A nanobody against a papain fold toxin domain

A protein surface that mixes exposed hydrocarbon with charged and neutral polar groups poses an awkward problem for a binder. Covering the nonpolar parts releases water favorably, but every polar group buried along with them needs a partner to replace the water it loses. The papain fold toxin domain-containing protein from Flavobacteriales presents such a surface, built mostly from loops with a contribution from a helix.

The target sequence is: MKGEILTLRSETDYIWSNTFNQTITKNSEHVAVKVGNIVYDNLFPKWIEYSKWLMDLEVGRYPVPMPTITPF

The starting nanobody is: QVQLVETGGGLVQAGGSLRLSCAASGNSVIFNLMGWYRQAPGKQRELVAAIFSNERAYYADSVQGRFTISRDNAKNAVYLQMNSLTPEDTAVYFCNAVDYRRGEYYGEEDYWGQGTQVTVSS

Computed backbone of the complex, before any changes:
């Protein structure tokens, strides 16, 4: 099975979630797994579509750059 | 069982405005994300706007500044105010709602309306 590890590294200590209306980390980092267009992230019960995951965590907007991608 | 009901579509002259409404029936749960997609003949469905339960909104570049999405969590409803319409906005518009919490039974639950036609004449 081919997948990608998505690592978010905030330029501050915090990453915000719109679904939970709160910060989800205090150590700058959050990790999820992407397979195709589907993201597996402990925040969401089963999975979330990649574009919705980007919107939820404000990815690509300061302070959260686009993820570092590590294939596996 | 959730049903999304869209209203507000129709025929309008270029430069005009329309307001789309979508309300969920049969459900007391506030959706995490609600939004509008559109599909023109021969094209793929594309996101127009989405809004989270905390009211954070996102827009496609092509509608930014002209369209406004809003929601009423008490009514489980989402609205799209469409101003400065052009013929390129002609499409079937679909309401979408997402409930991540219900995914424990069969995966994520995306709910879709039947679509409402928006036609913008020059």
């Amino acid at each position: 099975m081919k997948g990608e590890i998505l690592t978010l590294r905030s330029e501050t200590d915090y990453i915000w979630s719109n679904t939970f209306n709160q910060t989800i980390t205090k150590n700058s980092e959050h990790v999820a797994v992407k397979v195709g267009n589907i993201v597996y992230d402990n925040l969401f019960p089963k999975w979330i579509e990649y574009s919705k995951w980007l919107m939820d965590l404000e990815v690509g907007r300061y302070p959260v750059p686009m993820p570092t991608i590590t294939p596996f | 069982q959730v049903q999304l009901v869209e209203t507000g579509g129709g025929l309008v002259q270029a430069g005009g405005s329309l307001r789309l409404s979508c309300a969920a029936s049969g459900n007391s749960v506030i959706f995490n994300l609600m939004g509008w997609y559109r599909q023109a003949p021969g094209k793929q469905r594309e996101l127009v706007a989405a809004i989270f339960s905390n009211e954070r909104a996102y827009y496609a570049d092509s509608v930014q500044g002209r369209f406004t999405i809003s929601r009423d969590n008490a009514k489980n409803a989402v609205y799209l105010q469409m101003n400065s319409l052009t013929p390129e906005d002609t499409a079937v518009y679909f309401c979408n709602a997402v409930d991540y919490r219900r995914g424990e039974y069969y995966g994520e639950e995306d709910y879709w309306g039947q679509g409402t036609q928006v036609t913008v004449s020059s």

Residues are numbered sequentially along each chain, without an antibody numbering scheme. The structures and binding outcomes here are all predictions, unsupported by any measured affinity.

In the starting model, binder residues L47, A50, F52 and Y58 gather around the target's helical M55. Binder N54 hydrogen-bonds to target N18 and N21, and binder R56 pairs with target E58. From CDR3, Y100 lies against target F44, P45 and I48. Each variant is made from the best design so far, called the parent sequence, and is compared with it.

The mutation E104→D, in CDR3, is predicted to be neutral. The glutamate forms a hydrogen bond through its backbone to target K46, whereas the shorter aspartate has no persistent contact. That bond appears to contribute little, and the parent sequence is retained.

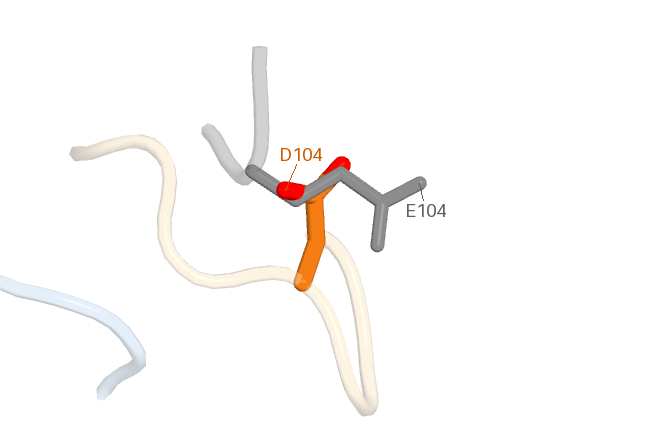
E104→D is shown with the old binder laid onto the new pose, the old side chain gray and the new one orange; target residues, blue in close-ups, are too distant to appear here. In every panel, a dashed line is a polar contact in that particular model; only those that persist from model to model count as bonds in the text.

G107→D, also in CDR3, leaves predicted binding about the same. The glycine grazes target K46 and W47, and the aspartate grazes only K46. A carboxylate placed near a lysine does not necessarily form a salt bridge, and none appears here. The mutation is not kept.

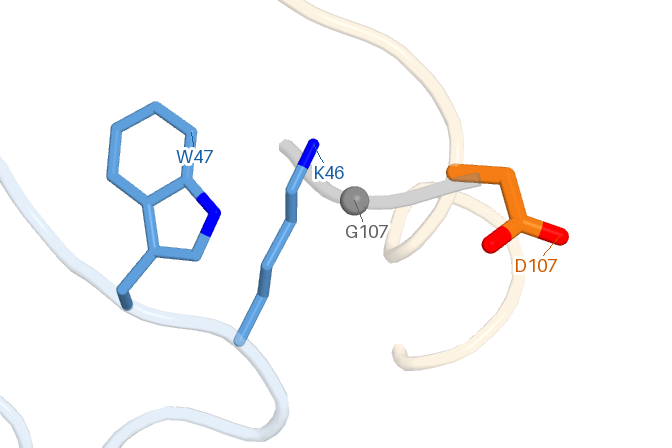
G107→D is shown with target K46 and W47.

With F52→L in CDR2, the modelled interface deteriorates sharply. The phenylalanine rests against target N18, M55 and D56, but the leucine variant cannot be placed reliably on the target, so its contacts are unknown. Since leucine is also hydrophobic, the result suggests that the broad, flat shape of the ring matters. F52 stays.

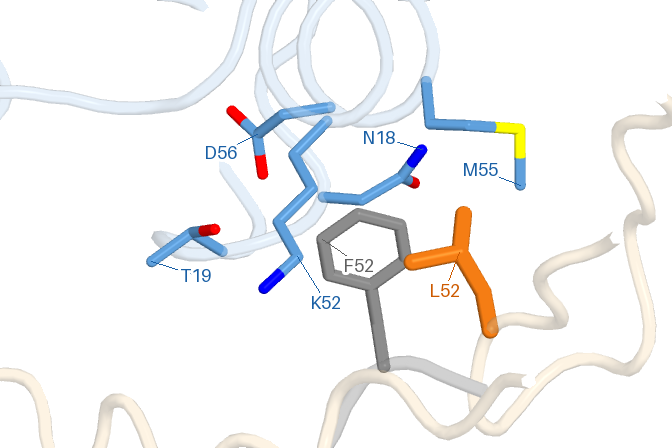
F52→L is shown with target N18, T19, K52, M55 and D56.

The CDR3 mutation G103→W produces no appreciable change in predicted binding. The glycine lies at the edge of contact with target K46, and the tryptophan finds no lasting partner. A large nonpolar surface presumably earns nothing unless the target covers it. The parent sequence is unchanged.

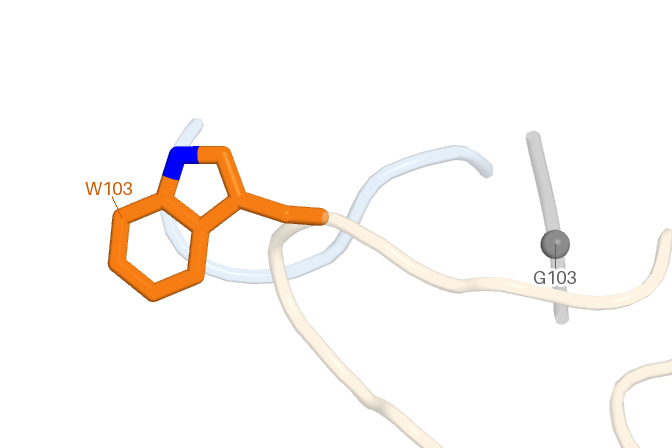
G103→W is shown with the old binder laid onto the new pose and no target residue near enough to draw.

F52→V/Y100→I, which alters CDR2 and CDR3 together, gives a far poorer predicted binder. In the parent sequence, F52 meets target N18, M55 and D56, while Y100 meets target F44, P45 and I48. With smaller, branched side chains replacing these rings, no dependable binding geometry emerges. The loss cannot be divided between the mutations, although the leucine variant suggests that removing the ring at position 52 could be enough. Both are discarded.

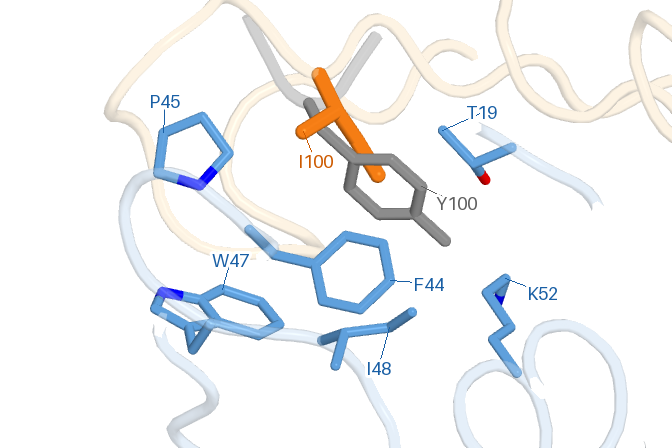
Y100→I is shown with the variant laid onto the earlier design's pose, beside target T19, F44, P45, W47, I48 and K52.

Y58→F/D99→N, again in CDR2 and CDR3, brings a predicted gain. The tyrosine lies against target M55 and hydrogen-bonds to its backbone and to target E58. Phenylalanine gives up those bonds and makes van der Waals contact with target M55, E58 and R61. Binder position 99 has no sustained contact before or after. The hydroxyl may not repay the cost of its desolvation, or removing the charge at 99 may affect the loop, but neither effect is isolated. Both mutations enter the parent sequence.

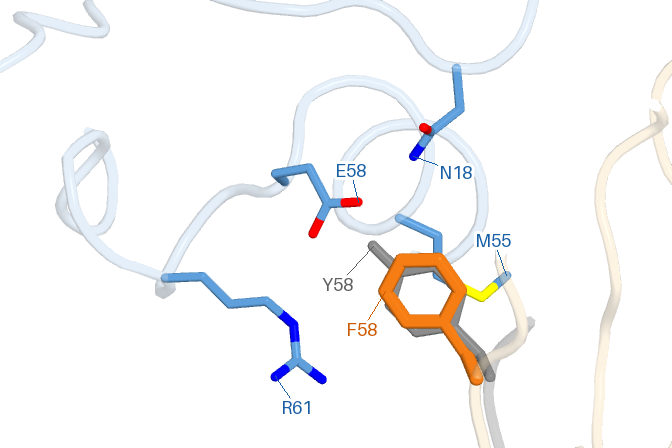
Y58→F is shown with target N18, M55, E58 and R61.

G103→Y, in CDR3, is predicted to be beneficial. The glycine has no persistent contact in this parent sequence, and the tyrosine only brushes target P45, so the contacts do not explain the gain. Tryptophan was neutral here, albeit in a different background, which cautions against crediting bulk alone. Y103 is carried forward.

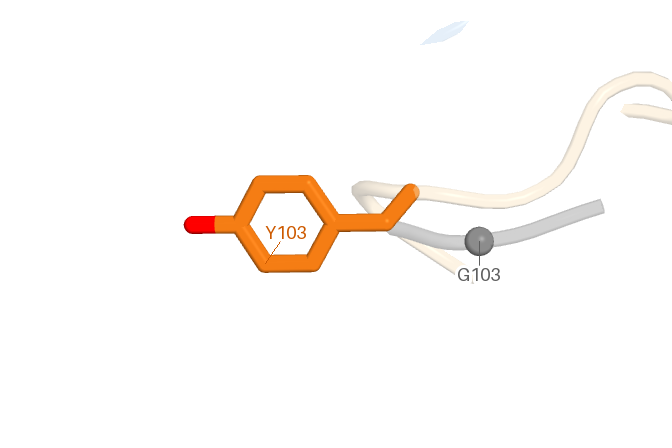
G103→Y is shown with no target residue close enough to include.

When G107→D is introduced into this newer CDR3, predicted binding is again essentially unchanged. A glancing contact between glycine and target K46 becomes a hydrogen bond from the aspartate's backbone. As at position 104, a main-chain bond to this lysine seems to count for little. The glycine remains.

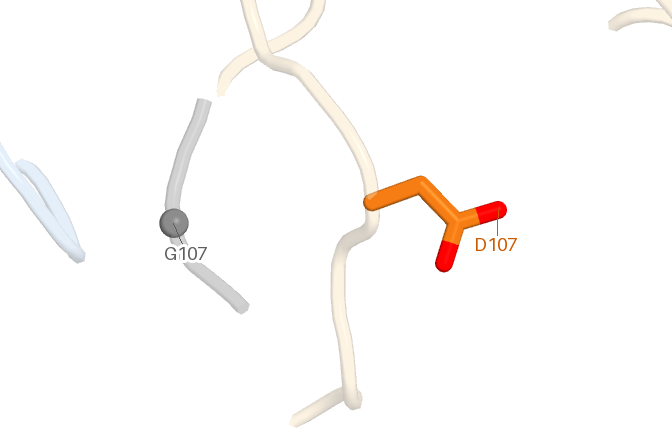
G107→D is shown with the old binder laid onto the new pose and no target residue within drawing range.

The pair R56→T/Y105→Q, in CDR2 and CDR3, causes a large predicted loss. The arginine contacts target N18 and forms a salt bridge with target E58, despite lying near the like charge of target R61. Threonine preserves only the N18 contact. Neither residue at binder position 105 engages the target steadily, so the missing salt bridge is the likelier cause, though an effect on CDR3 shape cannot be excluded. Neither mutation is kept.

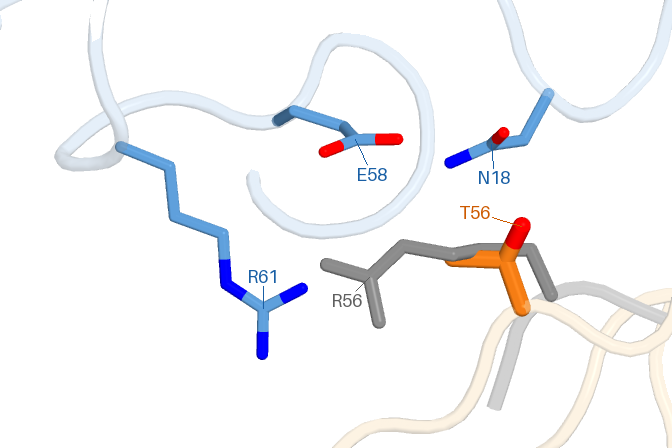
R56→T is shown with target N18, E58 and R61.

Predicted binding is much weaker with N32→L in CDR1. The asparagine sits against target T19, which the leucine scarcely reaches. The partners of target K52 also change: binder N96 loses its hydrogen bond, while binder E108 gains a salt bridge that evidently does not compensate. A compact polar amide may fit beside threonine better than a branched hydrocarbon does. N32 is retained.

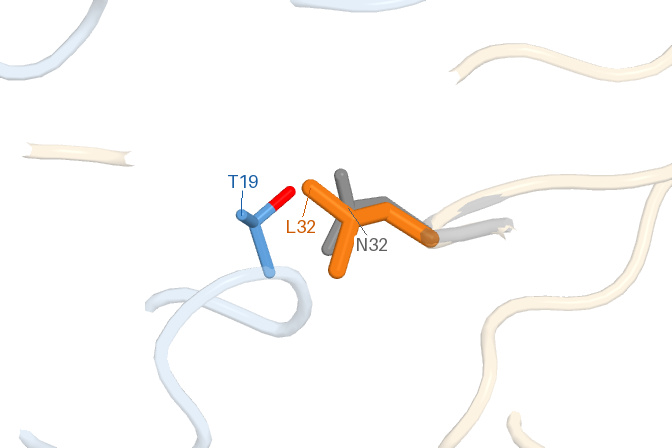
N32→L is shown with target T19.

With V98→D/R101→G, both in CDR3, the modelled interface improves. Valine merely leans on target K52, whereas aspartate forms salt bridges with target K46 and K52, setting a negative charge where these lysines converge. Binder position 101 stays peripheral, the arginine skimming target P45 and the glycine skimming T19, F44 and P45.

Neighboring contacts adjust as well. Binder Y100 exchanges simple contact with target T19 for a hydrogen bond and settles against target K46. Binder N54 fits more closely against target N21, while binder R102 leaves target F20. The salt bridges offer the readiest explanation, but this variant alone cannot separate them from the added flexibility and lower positive charge at 101. Both mutations are carried forward.

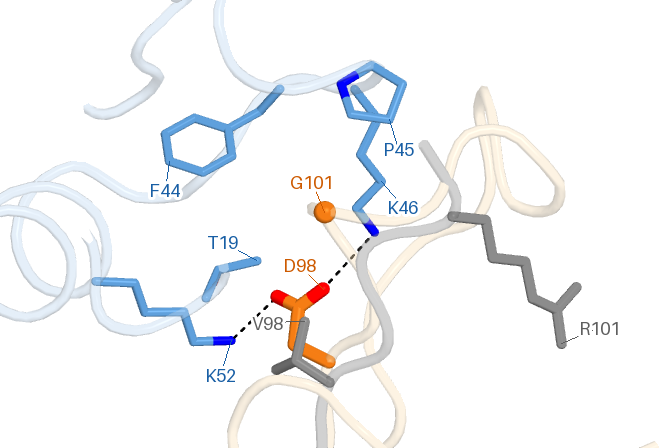
V98→D/R101→G is shown with target T19, F44, P45, K46 and K52.

R56→D/Y105→F, spanning CDR2 and CDR3, is predicted to be strongly deleterious. The aspartate keeps contact with target N18 and adds a hydrogen bond to it, but it confronts target E58 with a like charge where arginine made a salt bridge. At binder position 105, a faint contact with target K46 disappears. Both variants that remove R56 fare badly, consistent with a need for positive charge beside E58, although both also change Y105. The parent sequence stands.

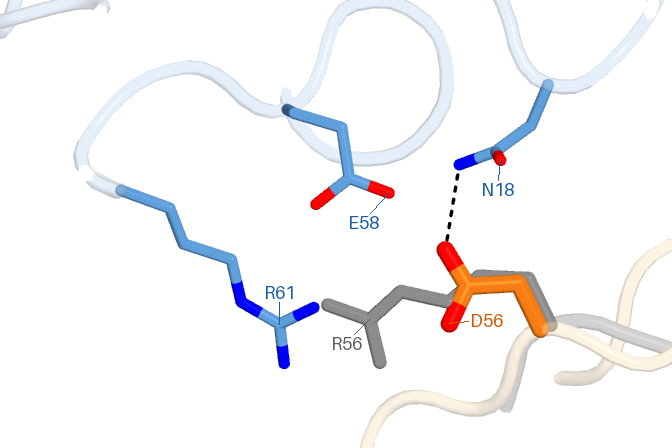
R56→D is shown with target N18, E58 and R61.

R102→D, a charge reversal in CDR3, yields a better predicted binder. Arginine and aspartate alike make only marginal contact with target P45, but the adjacent binder residue Y103 gains a hydrogen bond to the backbone of target L43. The benefit therefore seems indirect, perhaps arising from a shift in the loop or from a more negative CDR3 near the target's lysines. D102 joins the parent sequence.

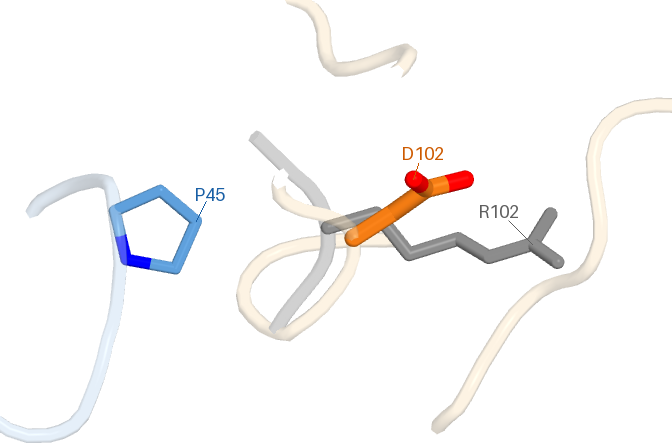
R102→D is shown with target P45.

The CDR3 reversion D98→V makes predicted binding far weaker. The salt bridges to target K46 and K52 give way to simple contact with K52. Binder N32 and Y100 also lose their hydrogen bonds to target T19, and binder N96 loses its bond to K52. Because position 98 changes alone, this variant isolates the value of the aspartate in the present background, and it suggests that the ion pairs help align the surrounding polar contacts. D98 stays.

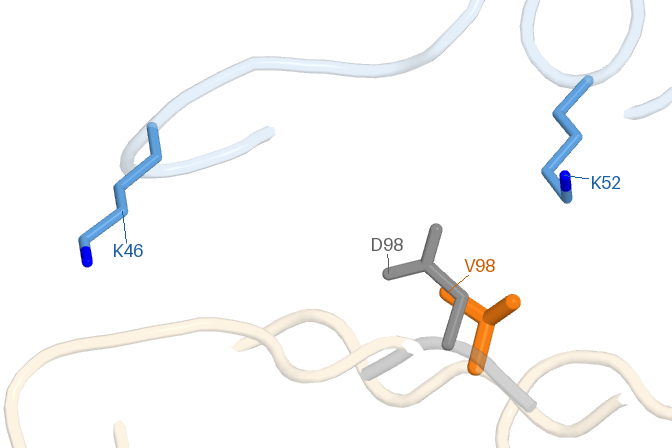
D98→V is shown with target K46 and K52.

For Y100→E, in CDR3, the predicted loss is large. The tyrosine lies against target F44, K46, I48 and D56 and hydrogen-bonds to T19 and D56, while glutamate retains only the I48 contact. Binder N54 also loosens from target N18 and N21, and binder N96 loses its hydrogen bond to target K52. Glutamate lacks both the ring and the hydroxyl donor, as did the earlier isoleucine, and its charge is probably unwelcome near target D56. The tyrosine is kept.

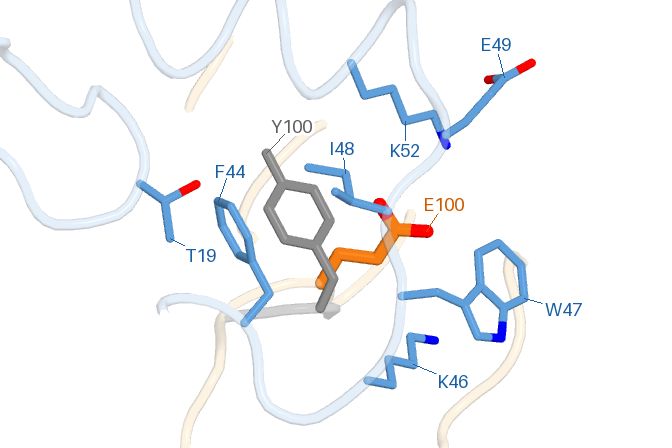
Y100→E is shown with target T19, F44, K46, W47, I48, E49 and K52.

N32→P, in CDR1, gives a poorer predicted binder. In this parent sequence the asparagine both touches target T19 and hydrogen-bonds to it, and proline maintains the contact without the bond. Binder D98 loses its salt bridge to target K46, and binder Y100 loses its contact with K46 and its hydrogen bond to target D56. Leucine and proline each disturb contacts made by CDR3, suggesting that the asparagine helps position that loop. The mutation is not adopted.

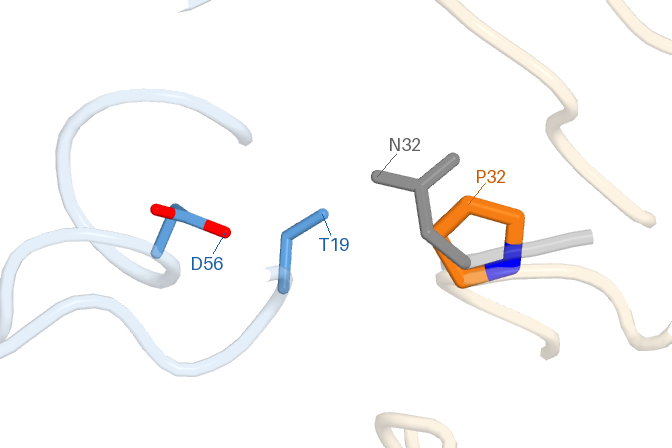
N32→P is shown with target T19 and D56.

The best design overall carries Y58→F/V98→D/D99→N/R101→G/R102→D/G103→Y. It is a far better predicted binder than the starting nanobody, and its interface is modelled with confidence.

Its sequence is: QVQLVETGGGLVQAGGSLRLSCAASGNSVIFNLMGWYRQAPGKQRELVAAIFSNERAFYADSVQGRFTISRDNAKNAVYLQMNSLTPEDTAVYFCNADNYGDYEYYGEEDYWGQGTQVTVSS

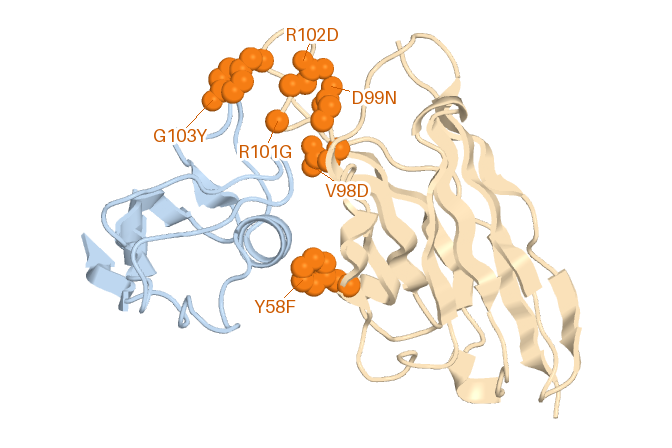
The whole final complex is shown with the target pale blue, the binder pale orange and the side chains that differ from the start as orange spheres.

Against this target, the predictions favor aromatic surfaces combined with precisely placed charges. In CDR2, they favor a phenylalanine ring at 52, which joins binder L47, A50 and F58 around target M55. In CDR3, they favor tyrosine at 100, whose ring covers the target's loop around F44 and I48 while the residue hydrogen-bonds to target T19 and D56. Tyrosine also suits position 103, where in the final model it lies on target F20, F44 and P45 and bonds to the backbone of L43.

Among the polar positions, the predictions favor aspartate at 98 facing target K46 and K52, asparagine at 32 beside target T19, aspartate over arginine at 102 and, probably, arginine at 56 facing target E58. They disfavor aliphatic replacements for the ring at 52, nonpolar residues at 32 or 98, and an acid at 100 or, most likely, at 56. Aspartate at the peripheral positions 104 and 107 makes little predicted difference, so negative charge is best chosen position by position, with attention to the target groups that surround it.